Researcher: The target is a ferrous iron transporter FeoA-like domain-containing protein from an unclassified Sulfurovum.

Target sequence: MLLNELDENTKAVITSINAGRELKSRLYSFGLTKGKEFKVKRYSLNKNVVEIEVDRSLVGLRRGESEKIEVEIIS

Starting nanobody, numbered sequentially along the chain: QVQLQESGGGLVQPGGSLRLSCAASGSDFSAYRFGWYRQDPGKGRELVALITTKGDAIYAGSVKGRFTISRDNAKNTVYLEMSSLKPEDTAVYYCNAYDVKRRRSYDQFWGQGTQVTVSS

A model of the two together, with the target as the first chain:
């Protein structure tokens, strides 16, 4: 399933990033790699941005980014 | 619904190896993502390893390189091969299943757990 399909407060792990080189490199700079655990904190009102918690830091992802990240729910 | 039964736990010396098995029944095995979780008394369950429907494995950092998750669709069984065991690996290990086709349900299924004890 895709990261932007998760409900708020869901804990998940990244299984794949289906993005081009530039976007993948940008996501890697945030620490978003296969096997990384994160928690969905909140969505923007229009749901175009999802805020996730990764290693005690908050990262905002736009729909164009979050829809390219495959995940598995862990709790 | 899917039913899960773990086996293979026990007492082992540090540096030893164990193989855990999780037998699944009552549903289409191929429709599930499986995982192994572990729990210390008084703490929440933590992810150890996941295996996707496609056979891709994901590991917690603390077990990477020491543990191997696998699935055998012909035997409806999930395995966790544990090597180089440490006292910190002592826990109850739970098998978990998630139906990837029913995304909106978020339903997870759990076994009863199997104890792994690594004596120091």
């Amino acid at each position: 399933m895709l990261l932007n399909e998760l409900d708020e407060n869901t804990k998940a792990v990244i299984t794949s990033i289906n993005a081009g080189r530039e976007l993948k490199s940008r996501l890697y700079s945030f620490g978003l790699t296969k096997g990384k655990e994160f928690k969905v904190k909140r969505y923007s009102l229009n749901k175009n941005v999802v805020e996730i918690e990764v290693d005690r830091s908050l990262v905002g992802l736009r729909r164009g980014e979050s829809e390219k990240i495959e995940v598995e729910i862990i709790s | 619904q899917v039913q899960l039964q773990e086996s293979g736990g026990g007492l082992v010396q540090p540096g030893g190896s164990l193989r855990l098995s999780c037998a699944a029944s009552g549903s289409d095995f191929s429709a599930y993502r499986f995982g192994w979780y572990r729990q210390d008394p008084g703490k929440g369950r933590e992810l150890v390893a996941l295996i996707t429907t496609k056979g891709d494995a994901i590991y917690a950092g603390s077990v990477k390189g020491r543990f191997t998750i696998s699935r055998d669709n012909a035997k409806n069984t999930v395995y966790l091969e544990m090597s180089s065991l440490k006292p910190e690996d002592t826990a109850v290990y739970y098998c978990n299943a998630y139906d990837v086709k029913r995304r909106r349900s978020y339903d997870q299924f759990w076994g009863q757990g199997t104890q792994v004890t690594v004596s120091s």

Modeller: All structures and binding effects here are computed predictions, not measurements.

Researcher: What does the first round, Arg103Ser with Tyr106Gly in the binder's CDR3, do?

Modeller: It comes out behind the starting design in the prediction. The pair removes a positive charge and an aromatic ring, but neither design has a reliable placement on the target, so contacts cannot explain the loss.

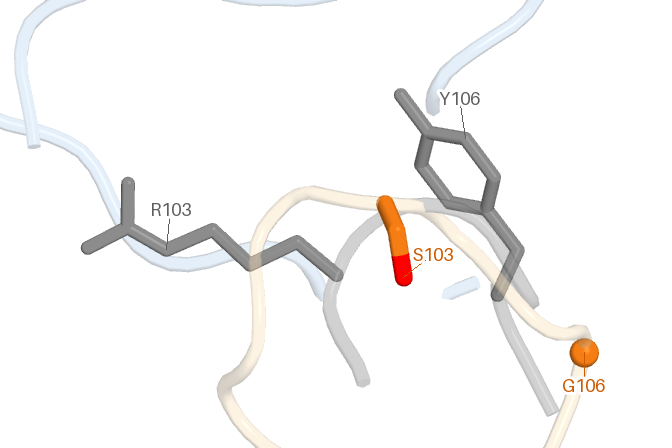
Arg103Ser and Tyr106Gly, with old side chains gray and new ones orange; target residues, blue in these close-ups, are too distant to appear. In every panel, a dashed line is a polar contact in that particular model; the text follows the consensus of the predictions, so the two can differ.

Researcher: What about Thr52Asn in CDR2 with Tyr106Asp?

Modeller: That pair is predicted to impair binding. Both replacements are more polar, and aspartate puts a negative charge where the ring was. The binding geometry remains uncertain, and either mutation could be responsible.

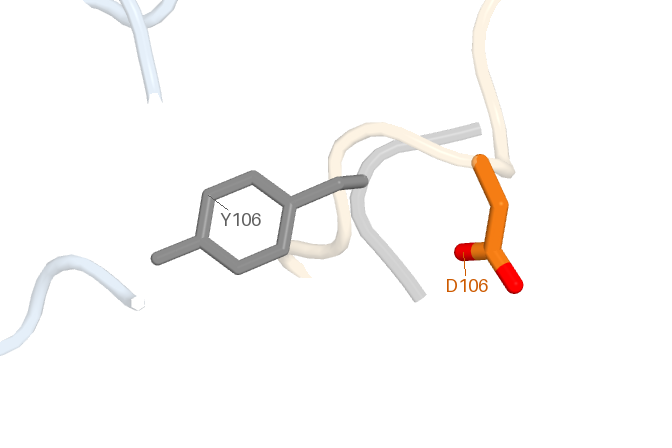
Tyr106Asp, with no target residue near enough to draw.

Researcher: And Val100Asn alone, in CDR3?

Modeller: Predicted binding is essentially unchanged, so the starting design remains the running best. Trading a branched hydrophobic group for an amide leaves the position on the target just as unclear.

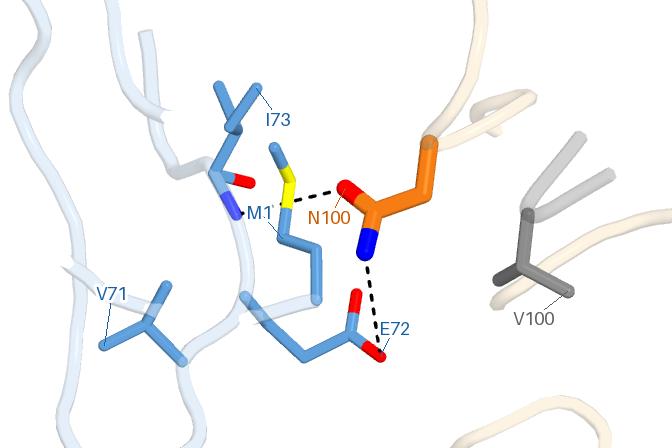
Val100Asn with target Met1, Val71, Glu72 and Ile73.

Researcher: How does Ser105Pro fare in the same loop?

Modeller: It is expected to be a weaker binder. Proline restricts the backbone and removes a hydrogen-bond donor, which may not suit CDR3, though there are no trustworthy contacts to check that against.

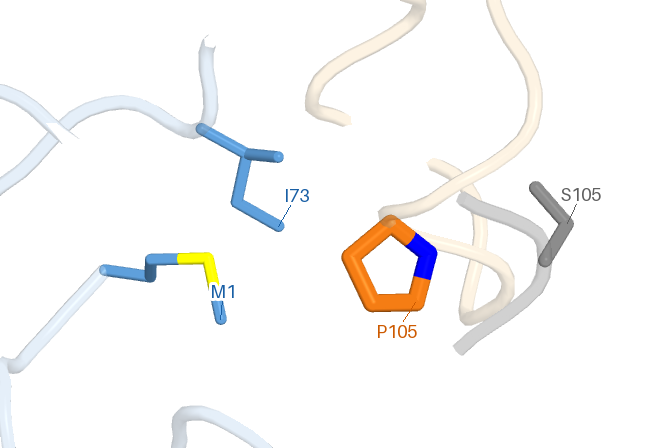
Ser105Pro with target Met1 and Ile73.

Researcher: What happens with Arg33Trp in CDR1 plus Tyr106Arg?

Modeller: The prediction puts it behind, so we keep the starting design. One site swaps a charge for a ring and the other does the reverse, with no settled geometry to explain the result. All three variants that replace Tyr106 have lost ground, but each carries a second mutation.

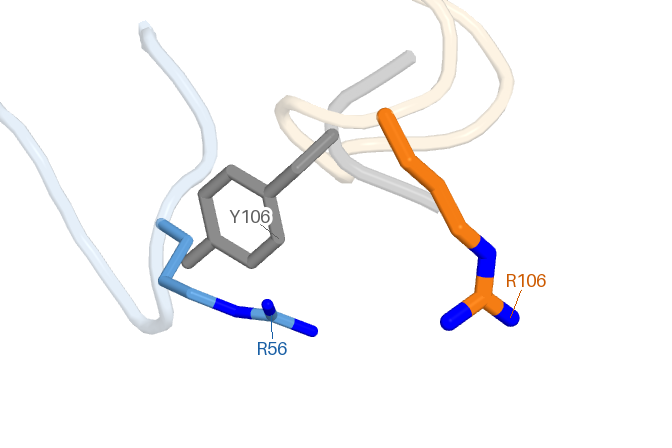
Tyr106Arg with target Arg56.

Researcher: What does Ile58Val do in CDR2?

Modeller: It is predicted to improve binding and becomes the running best. Where the isoleucine version had no dependable placement, Val58 rests against the target's Val13, Thr15, Lys34 and Gly35. Valine keeps the branched, hydrophobic shape with one carbon fewer. I infer that the shorter side chain fits this patch more closely, since Gly35 has no side chain and lets a neighbour approach its backbone.

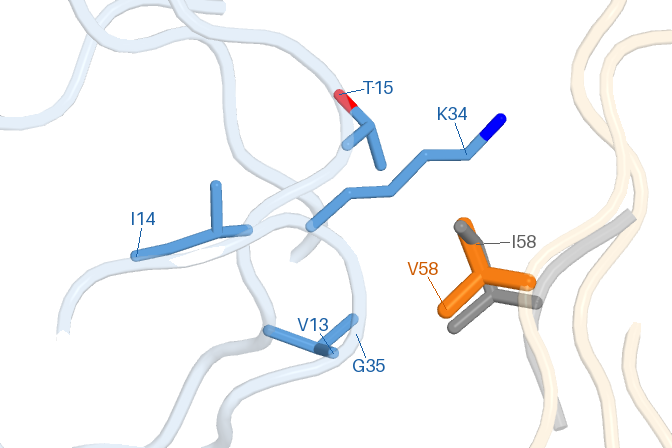
Ile58Val with target Val13, Ile14, Thr15, Lys34 and Gly35.

Researcher: On that background, what about Tyr98Leu and Gln108Met in CDR3?

Modeller: This comes out far ahead in the prediction, and both mutations carry forward. Gln108 only grazed the target's Ile73, Ile74 and Ser75, whereas Met108 lies against both isoleucines, plausibly because a flexible, nonpolar chain suits them better than an amide does. Leu98 actually makes less contact with Ile73 than the tyrosine did.

Elsewhere, the binder's Thr52 gains contact with target Thr15, while its Tyr106 loses contact with Ile73 and a hydrogen bond to the backbone of Asp7. With so much shifting, neither mutation can take the credit alone.

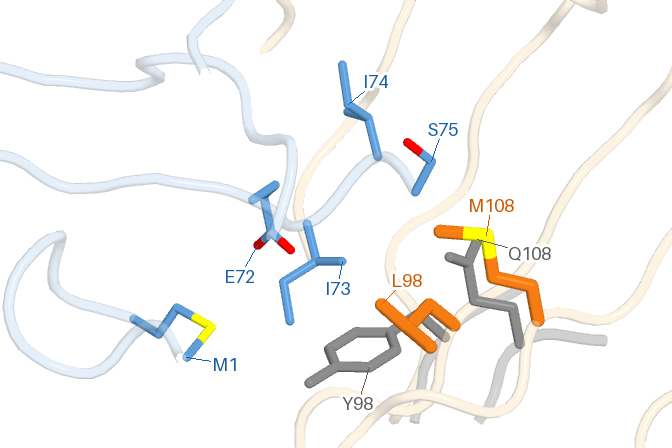
Tyr98Leu and Gln108Met with target Met1, Glu72, Ile73, Ile74 and Ser75.

Researcher: How do Arg33Lys and Val100Ile compare with the running best?

Modeller: They are predicted to impair binding severely. The binder's Arg33 lay against target Glu72, formed a salt bridge with it and hydrogen-bonded to the backbone of Ile73, while Val100 only brushed Glu72. The variant has no reliable placement. Lysine keeps the charge but may be unable to bridge both partners as arginine's broad guanidinium group does. The bulkier isoleucine could also contribute.

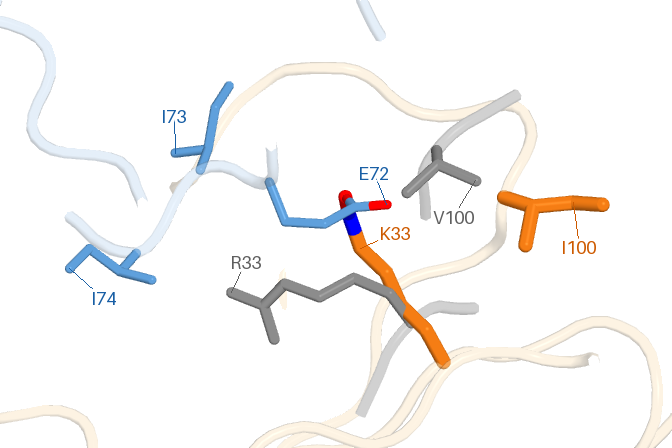
Arg33Lys and Val100Ile with target Glu72, Ile73 and Ile74.

Researcher: And Leu50Met with Ala57Val, both in CDR2?

Modeller: That design falls far behind in the prediction. Met50 keeps leucine's contact with target Glu72 and adds Val13. Val57 makes a backbone hydrogen bond to target Lys34, which alanine only skimmed. These contacts don't explain the loss, and they show that touching more of the target need not mean a better fit.

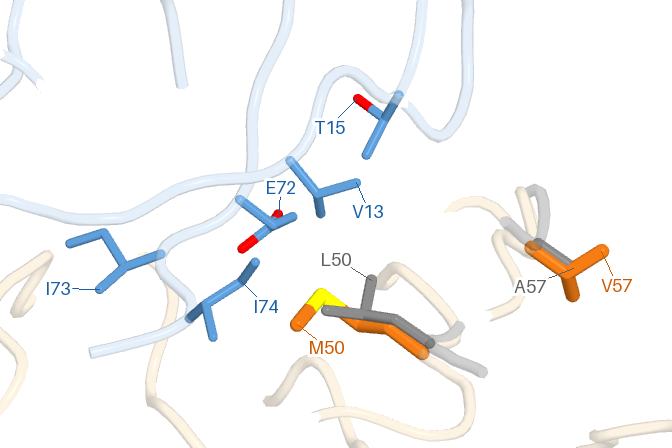
Leu50Met and Ala57Val with target Val13, Thr15, Glu72, Ile73 and Ile74.

Researcher: What if Leu50Met is paired with Met108Leu?

Modeller: Again, a much weaker binder is expected. Leu50 sat against target Glu72 and Met108 against Ile73 and Ile74, and the variant cannot be placed with confidence. Both sites stay hydrophobic, so shape may matter here, although the two effects cannot be separated.

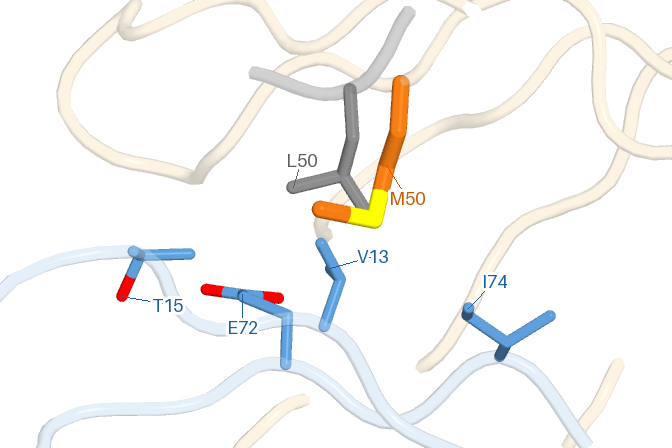
Leu50Met with target Val13, Thr15, Glu72 and Ile74.

Researcher: What does Leu50Gln do by itself?

Modeller: It is predicted to impair binding sharply, and this time the loss belongs to one position. Leucine's contact with target Glu72 gives way to an uncertain arrangement. Glutamine and methionine are both longer and more flexible than leucine, so a preference for a compact, branched hydrophobic group would fit all three variants.

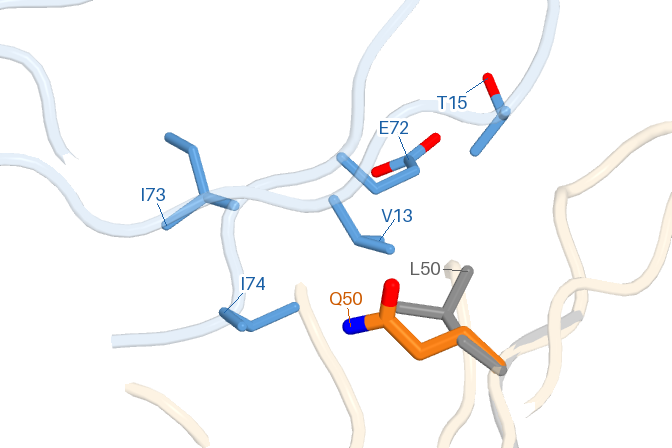
Leu50Gln with target Val13, Thr15, Glu72, Ile73 and Ile74.

Researcher: How about Arg104Ser with Met108Asn in CDR3?

Modeller: The prediction leaves it far behind, with no clear binding geometry. Arg104 had no consistent contact with the target, while Met108 covered Ile73 and Ile74. A short polar amide seems a poor match for those isoleucines, but the loss of arginine may matter too.

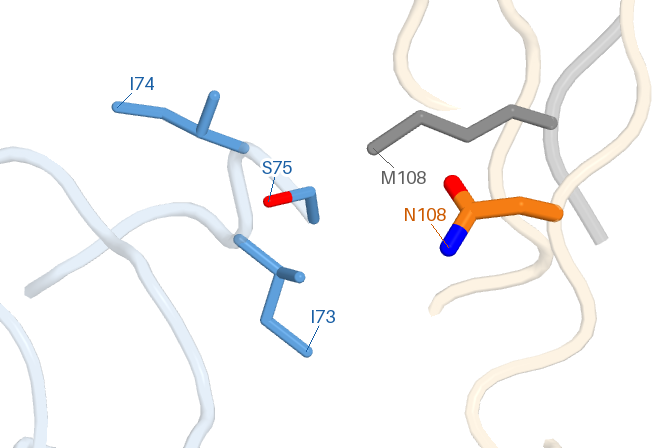
Met108Asn with target Ile73, Ile74 and Ser75.

Researcher: Then what does Arg104Leu do alone?

Modeller: It is expected to be a weaker binder. Neither side chain touches the target consistently, so contacts offer no explanation. Arginine might help through loop shape or longer-range attraction to acidic target residues, which would also fit the serine variant.

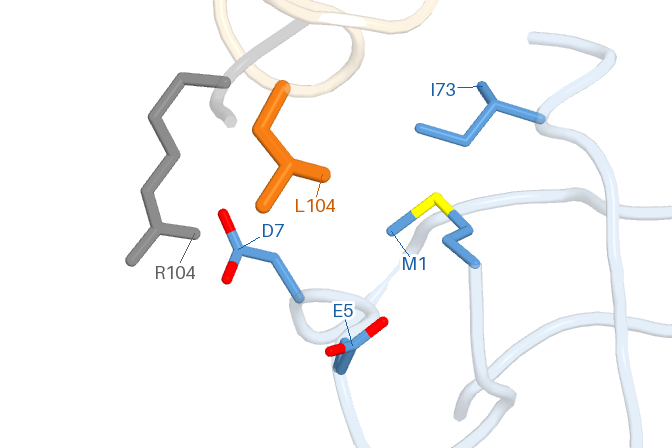
Arg104Leu with target Met1, Glu5, Asp7 and Ile73.

Researcher: And Leu98Asp?

Modeller: A large loss of binding is predicted. Leu98 made only light contact with target Ile73, yet with aspartate the binder has no dependable placement. A negative charge is probably unwelcome beside hydrophobic Ile73 and acidic Glu72.

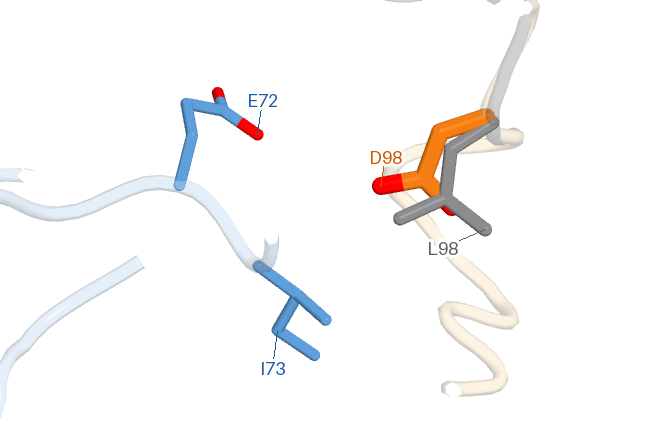
Leu98Asp with target Glu72 and Ile73.

Researcher: What comes of Arg33Leu with Tyr59Phe in CDR2?

Modeller: It comes out far behind in the prediction, and its placement is uncertain. Leucine's side chain can supply neither arginine's salt bridge to target Glu72 nor a hydrogen bond to the Ile73 backbone. Tyr59, which loses its hydroxyl, only grazed target Gly35. That makes position 33 the likelier cause, though it isn't isolated.

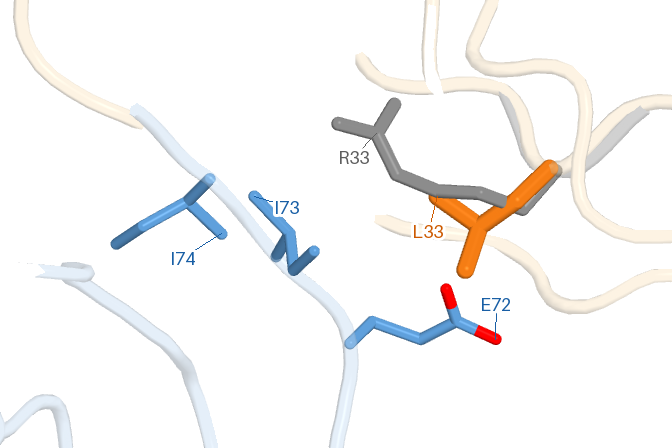
Arg33Leu with target Glu72, Ile73 and Ile74.

Researcher: What about Ala57Ser with Ser105Lys?

Modeller: The prediction puts it about level with the running best, so neither mutation is kept. Ser57 skims target Lys34 just as alanine did. Ser105 brushed target Ile73, and the longer lysine reaches Ser75 instead, to no evident net benefit.

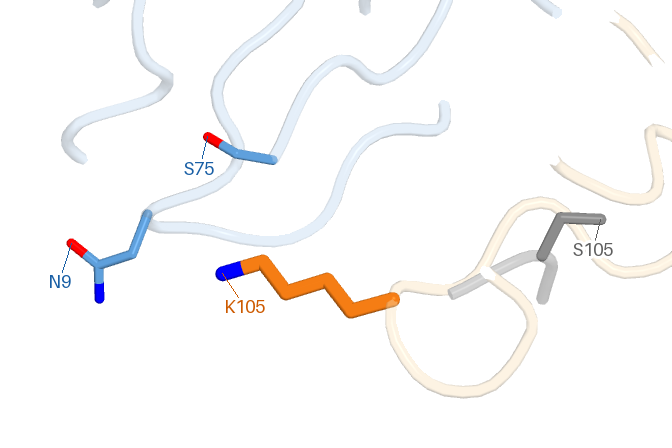
Ser105Lys with target Asn9 and Ser75.

Researcher: How do Thr53Ser in CDR2 and Leu98Met fare?

Modeller: Together they are predicted to improve binding, giving a new running best. Position 53 makes no consistent target contact either way. Met98 settles against target Ile73, which leucine only grazed, perhaps because its flexible chain has more reach while staying nonpolar.

The binder's Tyr106 also gains hydrogen bonds to target Asp7 and Thr10. Its Arg103 forms a salt bridge with Glu72, while Arg33 still touches that residue but no longer shows its own salt bridge. The gain belongs to the pair and may involve this wider rearrangement.

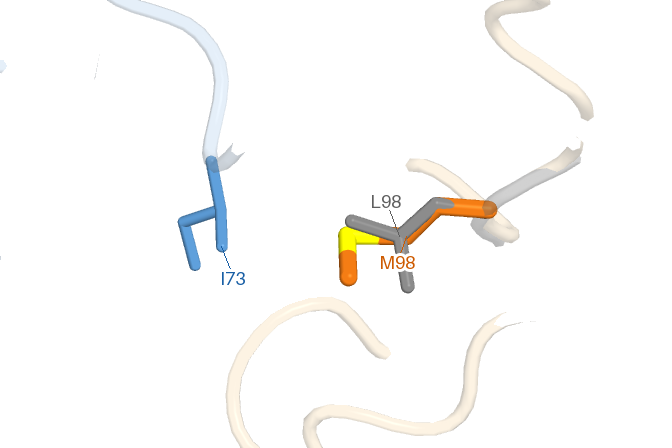
Leu98Met with target Ile73.

Researcher: What do Arg33Tyr and Tyr106Phe do to that design?

Modeller: The result is expected to be a far weaker binder, and it has no reliable placement. Arg33 touched target Glu72 and hydrogen-bonded to the Ile73 backbone, and tyrosine replaces it with a rigid, uncharged ring. Tyr106 lay against Asp7, Thr10 and Ile73 and hydrogen-bonded to the first two. Phenylalanine keeps the ring but lacks the hydroxyl for such bonds. Either loss could account for the drop.

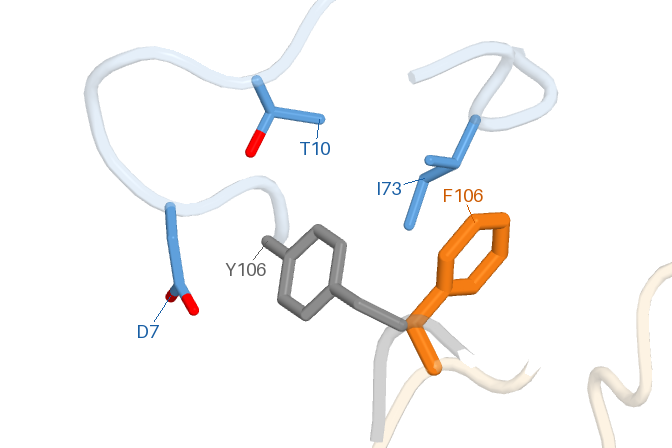
Tyr106Phe with target Asp7, Thr10 and Ile73.

Researcher: Which design is best overall?

Modeller: The one from round 17, which differs from the start by Thr53Ser, Ile58Val, Tyr98Met and Gln108Met. It comes out far ahead of the start in the prediction, with a confidently modelled interface.

Its sequence is: QVQLQESGGGLVQPGGSLRLSCAASGSDFSAYRFGWYRQDPGKGRELVALITSKGDAVYAGSVKGRFTISRDNAKNTVYLEMSSLKPEDTAVYYCNAMDVKRRRSYDMFWGQGTQVTVSS

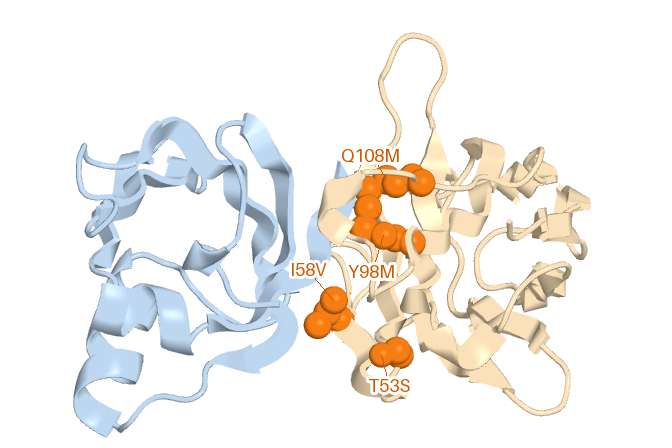
The final complex, with the target pale blue, the binder pale orange and side chains that differ from the start as orange spheres.

Researcher: So what does this target want from a binder?

Modeller: The predictions favor well-fitted hydrophobic contact with two strand patches. On one, the binder's small Val58 meets target Val13, Thr15, Gly35 and the neighbouring loop residue Lys34, supported by Thr52 on Thr15 and framework Leu47 on Val13. On the other, flexible Met98 and Met108 cover target Ile73, with Met108 also reaching Ile74, while compact Leu50 rests against Glu72.

Polar groups complete the modelled interface. The binder's Arg33 and framework Tyr37 hydrogen-bond to the backbones of target Ile73 and Ile74, respectively. Arg103 pairs with Glu72 and touches Met1, and Tyr106 offers both a ring and a hydroxyl to Asp7 and Thr10.

In the binder, the predictions argue against aspartate at 98, glutamine at 50, proline at 105 and leucine in place of Arg104. They also favor keeping Arg33, Tyr106 and Met108, although replacements at those three sites always come with another mutation, so that evidence is less direct.